Biochemist: The surface this nanobody covers is a patch of helices and loops, mixing hydrophobic and charged side chains, on a pimeloyl-ACP methyl ester carboxylesterase from Ekhidna.

Target: MRLVCLHGNSSSPAVFNDLRDVFEDVHTITFPGHGGDFSSNPESDYSLDELRAFAIRHIPQDEPFLLIGNSLGGHIAIEVTPQLKNCVGLVFFASPPLKRPLNIEEAFMPTDILGIFLEADYTQEVIENAMKEIAVNEKVWPLLLSDFKNTDPKFREILGKSILNGELMDEIKILEKLSVPAYVIHGKQDPTPNIDYIKKLKGINKIFQIDQCGHYASIEAPKKFNDIIKQIIQEVEND

Starting nanobody: QVQLVESGGGLVQPGRSLRLSCAASGYSFPILIMAWYRQAPGKQRELVASIFSGGTTNYADSVKGRFTISRDNGKNTVYLQMNSLKPEDTAVYYCNVNVSDYWGQGTQVTVSS

Predicted complex (target, then binder):
Amino acid sequence: MRLVCLHGNSSSPAVFNDLRDVFEDVHTITFPGHGGDFSSNPESDYSLDELRAFAIRHIPQDEPFLLIGNSLGGHIAIEVTPQLKNCVGLVFFASPPLKRPLNIEEAFMPTDILGIFLEADYTQEVIENAMKEIAVNEKVWPLLLSDFKNTDPKFREILGKSILNGELMDEIKILEKLSVPAYVIHGKQDPTPNIDYIKKLKGINKIFQIDQCGHYASIEAPKKFNDIIKQIIQEVEND
Amino acid sequence: QVQLVESGGGLVQPGRSLRLSCAASGYSFPILIMAWYRQAPGKQRELVASIFSGGTTNYADSVKGRFTISRDNGKNTVYLQMNSLKPEDTAVYYCNVNVSDYWGQGTQVTVSS
Repeated sequence: MRLVCLHGNSSSPAVFNDLRDVFEDVHTITFPGHGGDFSSNPESDYSLDELRAFAIRHIPQDEPFLLIGNSLGGHIAIEVTPQLKNCVGLVFFASPPLKRPLNIEEAFMPTDILGIFLEADYTQEVIENAMKEIAVNEKVWPLLLSDFKNTDPKFREILGKSILNGELMDEIKILEKLSVPAYVIHGKQDPTPNIDYIKKLKGINKIFQIDQCGHYASIEAPKKFNDIIKQIIQEVEND
Repeated sequence: QVQLVESGGGLVQPGRSLRLSCAASGYSFPILIMAWYRQAPGKQRELVASIFSGGTTNYADSVKGRFTISRDNGKNTVYLQMNSLKPEDTAVYYCNVNVSDYWGQGTQVTVSS
């Protein structure tokens, strides 16, 4: 089974490194402005409309694949899945599906961390404390800090503007009409998604929860995460 | 109970200024984003300006350089200073908190000779 992976805001493909150690056919997409890319044009390349188009252009669709998205990558994954050829299933984590009209307070838990990912500038100490709150497993904190620093700060600023301009699609309506199964993986200690909200949604085939795990389940709890992906592959292949 | 109260609108001549304010009350969720939207007759509501709790601001191109958004976190109040007003700024202005479904009555701004 081919796996195609989309990283989150101010993150990188490195959050899927432990997935690559187990699965042979893993493709990752690096979004504009990430991984040290400061040569992109922020006003044209960082909009949500362009991020969806970028994903559609760069996802290898020549063979059957499972689409896996983390956080922002999960939102983009939901929104583009109806346009993808050969997608056999959708997996997202740390990505509470959003409706129109948008309501942040419905989909997310009360936390200040969300703001840090939508603004350009913060002190090193504020960023460090945010990474320690959002991810339980301390071994991943150096990677999260490095990825945040290697992201163009204008990406976060433009993302915030895109959300306020209503550029997110109605992900709940999309999920209700998907022709492929959708799966959620939830770190129980992730301070951002409202799991009770997610449990009420239609169009989600199964929700997996991982204890001692935060926002980045793929690297915080790699054995459990990878076992869940194996189970999902079996379920989509037996359908 | 969540409430949003806009004020400061009025009738002004082109080139003049107005200052809008909006007080938010009844929130238990952190107020991460405060924004001003406007709706002219027969048009959809559009974003005018936004300000995040850390002070990052965004503006619609049509108001950039003329309007200034600010907030007082201690009072949960957002302001819009509108300078060099034009007839095309005529609209009902609404504030919004955290990109929510909650809307107040708005405040009418009319720019006319």

Structural biologist: Every structure and binding verdict here is a prediction from a modeled interface, not a measurement. Numbering is sequential along each chain, and each mutant is compared with the baseline, the best design so far.

Biochemist: Take L32F/V99L/D101E. In CDR1, L32 touches the target's L114. In CDR3, V99 meets target L102, I104 and L164, and D101 pairs with target K99.

Structural biologist: Predicted affinity is about the same, so the baseline stays. F32 reaches more hydrophobic surface and E101 pairs with target R100, but lost hydrogen bonds to target E105 and E119 may offset that.

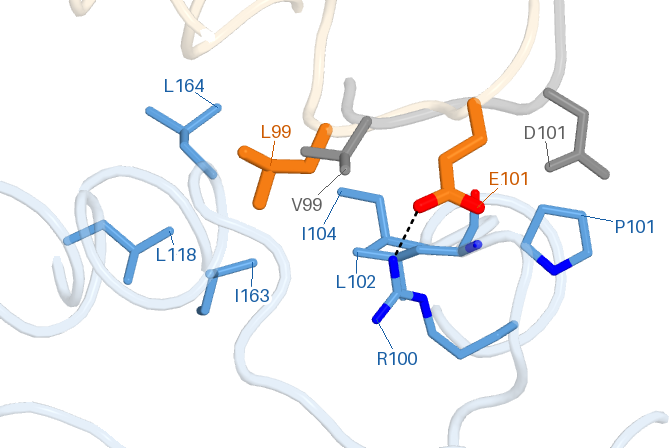
V99L/D101E near target R100, L102 and I104, with old side chains gray, new ones orange and target residues blue. Each close-up shows one of several predicted models, with close polar atoms joined by dashes; the text follows the consensus of the predictions, so the two can differ.

Biochemist: And S50I/Y59K/V99P? In CDR2, S50 and Y59 only graze the target's L164 and K161, respectively.

Structural biologist: It comes out behind in the prediction. I50 gains contact with both, and P99 keeps valine's partners while adding a backbone hydrogen bond to target I104. The contacts don't explain the loss.

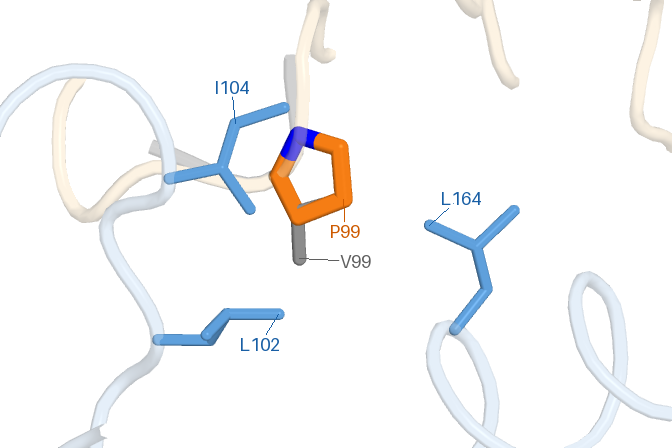
V99P beside target L102, I104 and L164.

Biochemist: What about L32P/G55R? L32 rests on target L114, and CDR2's G55 hydrogen-bonds through its backbone to target E119.

Structural biologist: That is expected to be a weaker binder. P32 leaves L114, R55 hardly reaches E119, and neighboring G54 also loses its bond there. Replacing a flexible glycine may distort the loop, though the proline could equally be responsible.

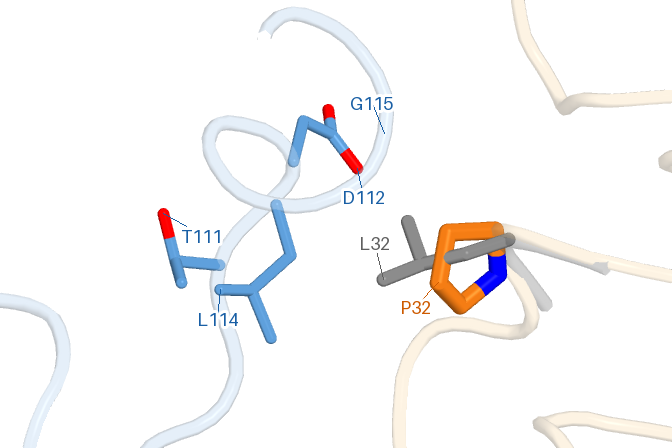
L32P with target D112, L114 and G115.

Biochemist: Next is I33F/N98K. CDR1's I33 lies against target L164, and CDR3's N98 hydrogen-bonds to target E105.

Structural biologist: Predicted affinity is far lower, and the model cannot place the nanobody reliably. Either larger side chain might crowd the interface, but there are no trustworthy contacts to judge by.

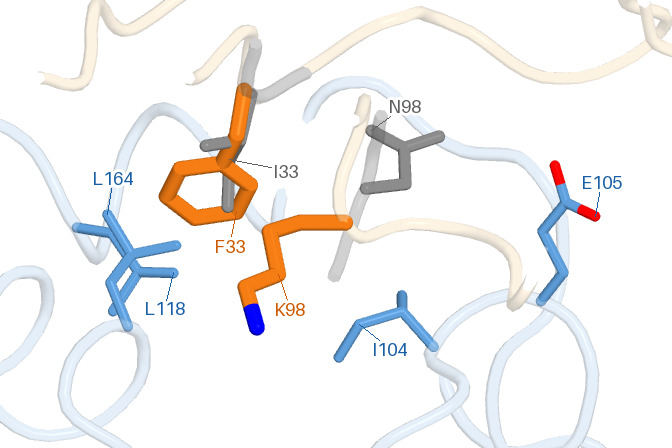
I33F/N98K with target I104, E105 and L164.

Biochemist: How does F29I/P30Y fare? These CDR1 residues cover the target's E105 and its loop from F108 toward D112.

Structural biologist: It is level by the score and isn't kept. I29 retains only E105, while Y30 touches T111 and D112. Apparently some coverage of that loop is dispensable.

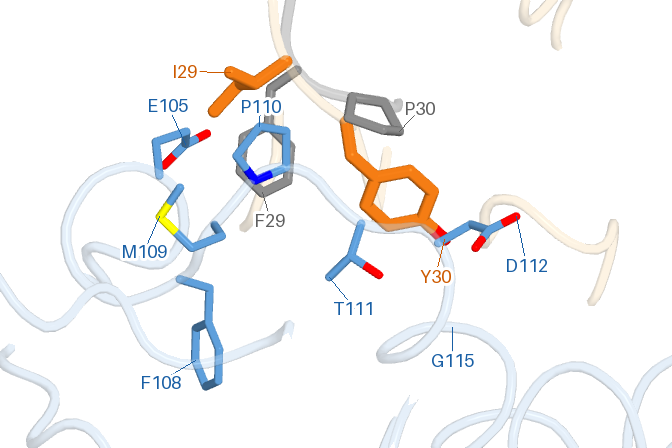
F29I/P30Y along target E105 and F108 through D112.

Biochemist: Consider Y27K/V99L. CDR1's Y27 leans on target E105, and V99 sits among target L102, I104 and L164.

Structural biologist: The pair is predicted to boost binding and becomes the baseline. K27 forms a salt bridge with E105, while L99 stays against I104 and L164. Complementing the acid is a plausible reason, although the mutations aren't separated.

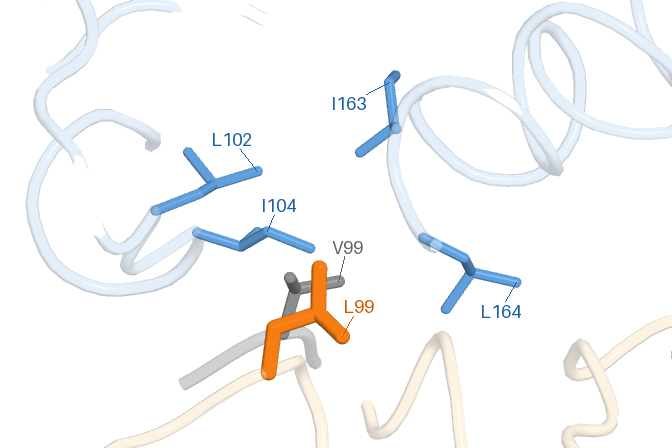
V99L among target L102, I104 and L164.

Biochemist: Then P30K/S50P/L99V? P30 touches target P110, T111 and D112, while S50 and L99 now both meet target L164.

Structural biologist: This mutant is far inferior by the score. K30 gains a salt bridge to D112 but leaves P110 and T111, and the nanobody's F52 loses L164. Proline at 50 may also disturb the strand leading into CDR2.

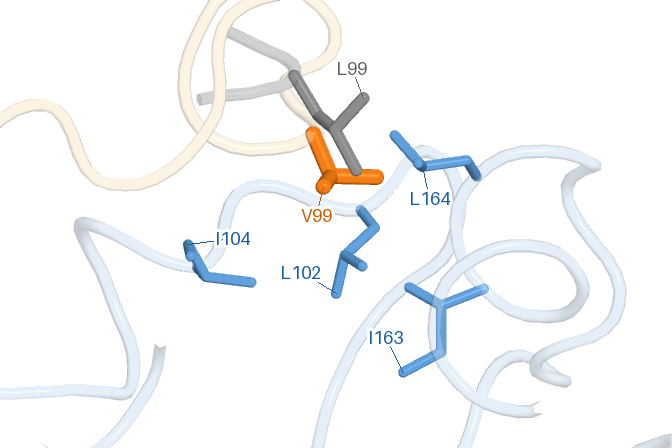
L99V near target L102, I163 and L164.

Biochemist: What of L32K/F52L/S53V? L32 contacts target L114. In CDR2, F52 spans target L118, E119, G160 and L164, and S53 brushes E119.

Structural biologist: Predicted affinity is lower. L52 keeps most of those partners. K32 trades L114 for a salt bridge with D112, and the nanobody's P30 loses T111 and D112. Perhaps the new charge pair doesn't repay the lost packing.

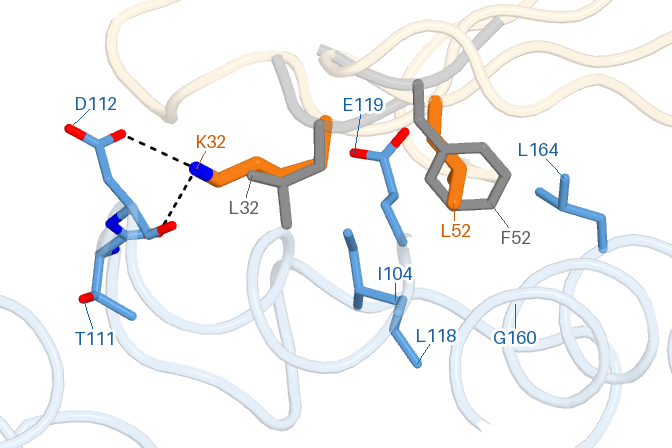
L32K/F52L with target D112, L118, E119 and L164.

Biochemist: Now F52L/G54Q/N58Y, all in CDR2. F52 is as before, G54's backbone bonds to target E119, and N58 touches target K161.

Structural biologist: It comes out ahead in the prediction, and all three carry forward. Q54 keeps the backbone bond and reaches target Y122, Y58 covers target L164 and N165, and the nanobody's S53 gains hydrogen bonds to E119. L52 gives up L118, but the loop as a whole probably fits better.

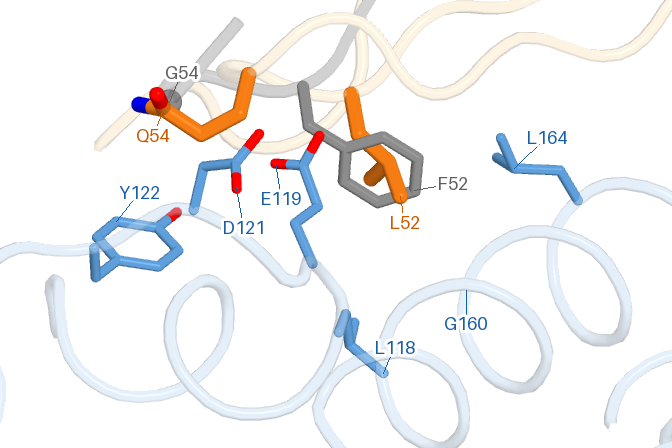
F52L/G54Q around target L118, E119, Y122 and L164.

Biochemist: And Y58D/L99I? Y58 lies over target L164 and N165, and L99 now touches target L102.

Structural biologist: They are predicted to diminish binding. I99 keeps L102, but D58 loses N165, and the nanobody's N98 loses a backbone bond to target I104. A carboxylate is probably a poor substitute for a ring beside leucine.

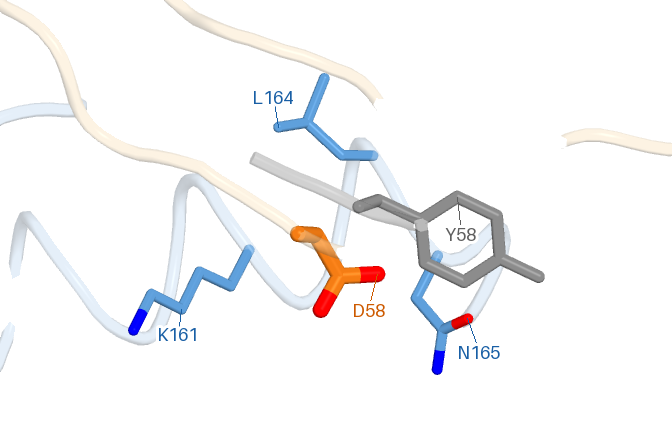
Y58D near target K161, L164 and N165.

Biochemist: What happens with K27Y/I33V/L52F? K27 pairs with target E105, I33 touches target I104 and L164, and L52 meets target E119, G160 and L164.

Structural biologist: The mutant is inferior by the score. F52 regains L118, but Y27 cannot form the salt bridge and V33 loses I104. That fits a useful charge at 27, without isolating it.

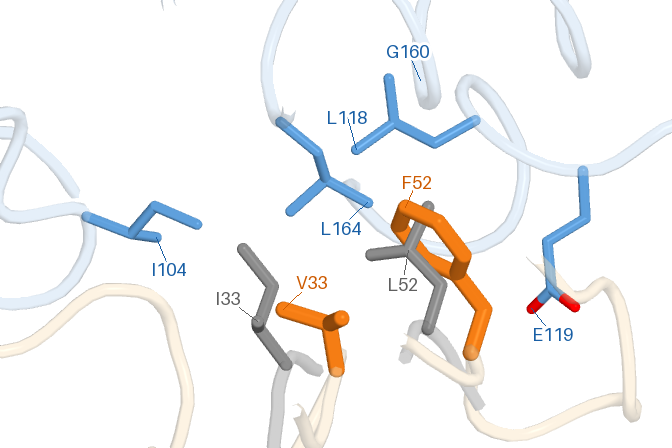
L52F/I33V with target I104, L118 and L164.

Biochemist: Take I33L/S100T. I33 bridges target I104 and L164, while CDR3's S100 scarcely reaches target N103 and E105.

Structural biologist: This is expected to be a stronger binder, so it becomes the baseline. L33 keeps only L164, and T100 settles against E105. Threonine's extra methyl or leucine's different shape may improve the fit.

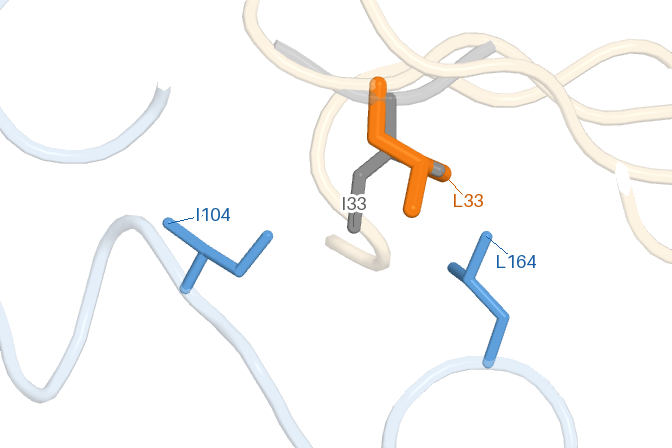
I33L beside target I104 and L164.

Biochemist: How about I31P/S53F? CDR1's I31 has no consistent partner, and S53 hydrogen-bonds to target E119 and Y122.

Structural biologist: Predicted affinity is essentially unchanged, and the baseline stands. P31 finds no partner either. F53 keeps just the backbone bond to E119, suggesting serine's hydroxyl is dispensable.

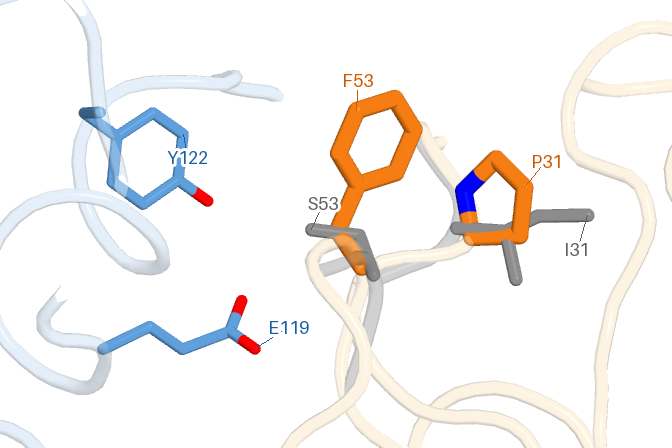
S53F/I31P with target E119 and Y122.

Biochemist: And S53I/Y58F? Both remove hydroxyls, and Y58 currently hydrogen-bonds to target N165.

Structural biologist: It ties in the prediction, so neither is kept. I53 preserves the backbone bond to target E119, and F58 still covers target L164 and N165. The ring seems to matter more than its hydroxyl.

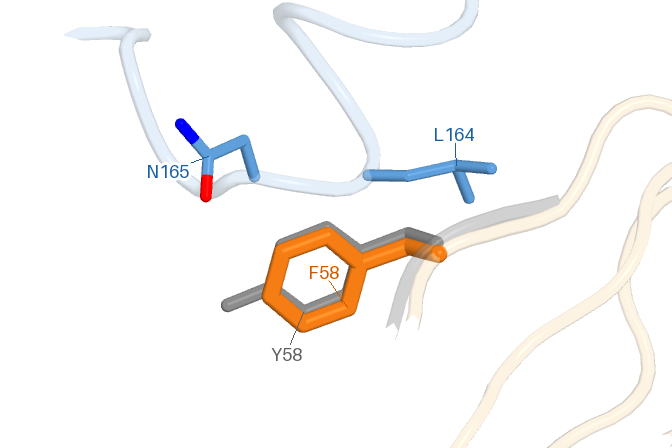
Y58F against target L164 and N165.

Biochemist: Then N98D/D101S. N98 bonds to the target's I104 backbone and to E105, whereas D101 now only skims target N103.

Structural biologist: It falls far behind in the prediction. D98 loses those hydrogen bonds and puts a negative charge beside E105, and CDR1 loses contacts too. S101 remains peripheral, so repulsion at 98 is the likelier cause.

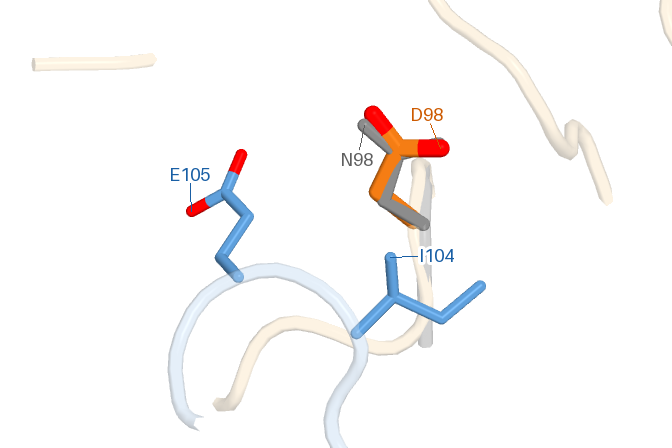
N98D beside target I104 and E105.

Biochemist: What about L33I/T56K/Y58W? L33 and Y58 touch target L164, and CDR2's T56 bonds to target E119 through both backbone and side chain.

Structural biologist: Predicted affinity is much lower. I33 regains target I104, and W58 keeps tyrosine's contacts. K56 pairs with target E157 but abandons E119, as do the backbones of the nanobody's S53 and G55. Breaking that network probably outweighs the new salt bridge.

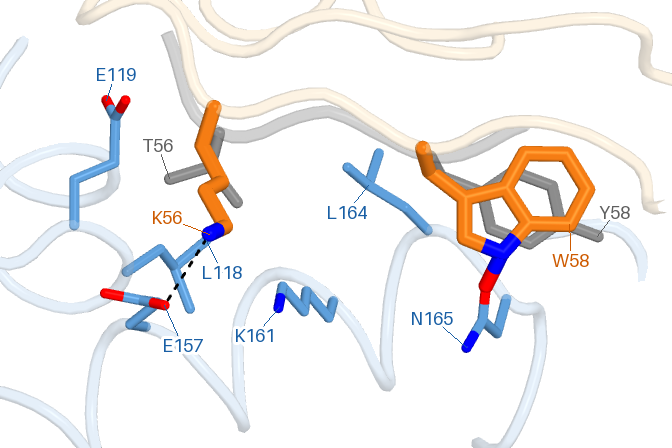
T56K/Y58W with target E119, E157, L164 and N165.

Biochemist: Which design is best overall?

Structural biologist: The one carrying Y27K/I33L/F52L/G54Q/N58Y/V99L/S100T. It is far superior to the start by the score, and its interface is modeled with confidence.

Final nanobody: QVQLVESGGGLVQPGRSLRLSCAASGKSFPILLMAWYRQAPGKQRELVASILSQGTTYYADSVKGRFTISRDNGKNTVYLQMNSLKPEDTAVYYCNVNLTDYWGQGTQVTVSS

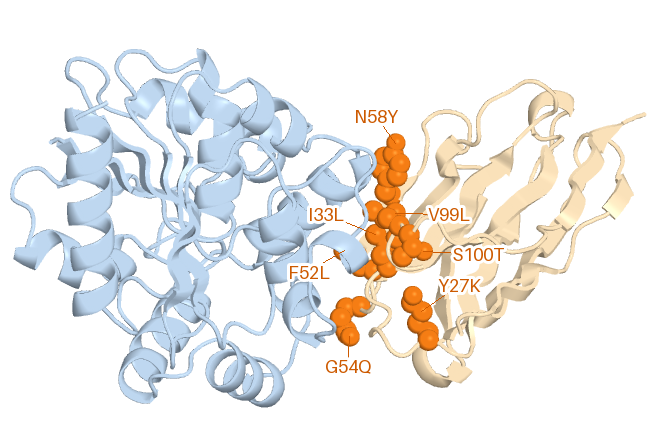
The final complex, with the target pale blue, the nanobody pale orange and side chains differing from the start as orange spheres.

Biochemist: So what does this target want from a binder?

Structural biologist: The predictions favor surrounding two target acids with complementary groups. E119 takes backbone hydrogen bonds from nanobody positions 53 to 56, with glycine at 55 and threonine at 56. E105 suits lysine at 27, neutral asparagine at 98 and threonine at 100.

Around the target's L164, they favor leucines at 33 and 52 and an aromatic ring at 58, with further leucines at 32 and 99 meeting target L114 and L102. Side chains at 31 and 53 look tolerant.

They disfavor charge at 98, aspartate at 58, proline at 32 or 50, and lysines that reach for target D112 or E157 at the expense of existing contacts. Since the mutations come in groups, each single-position preference remains an inference.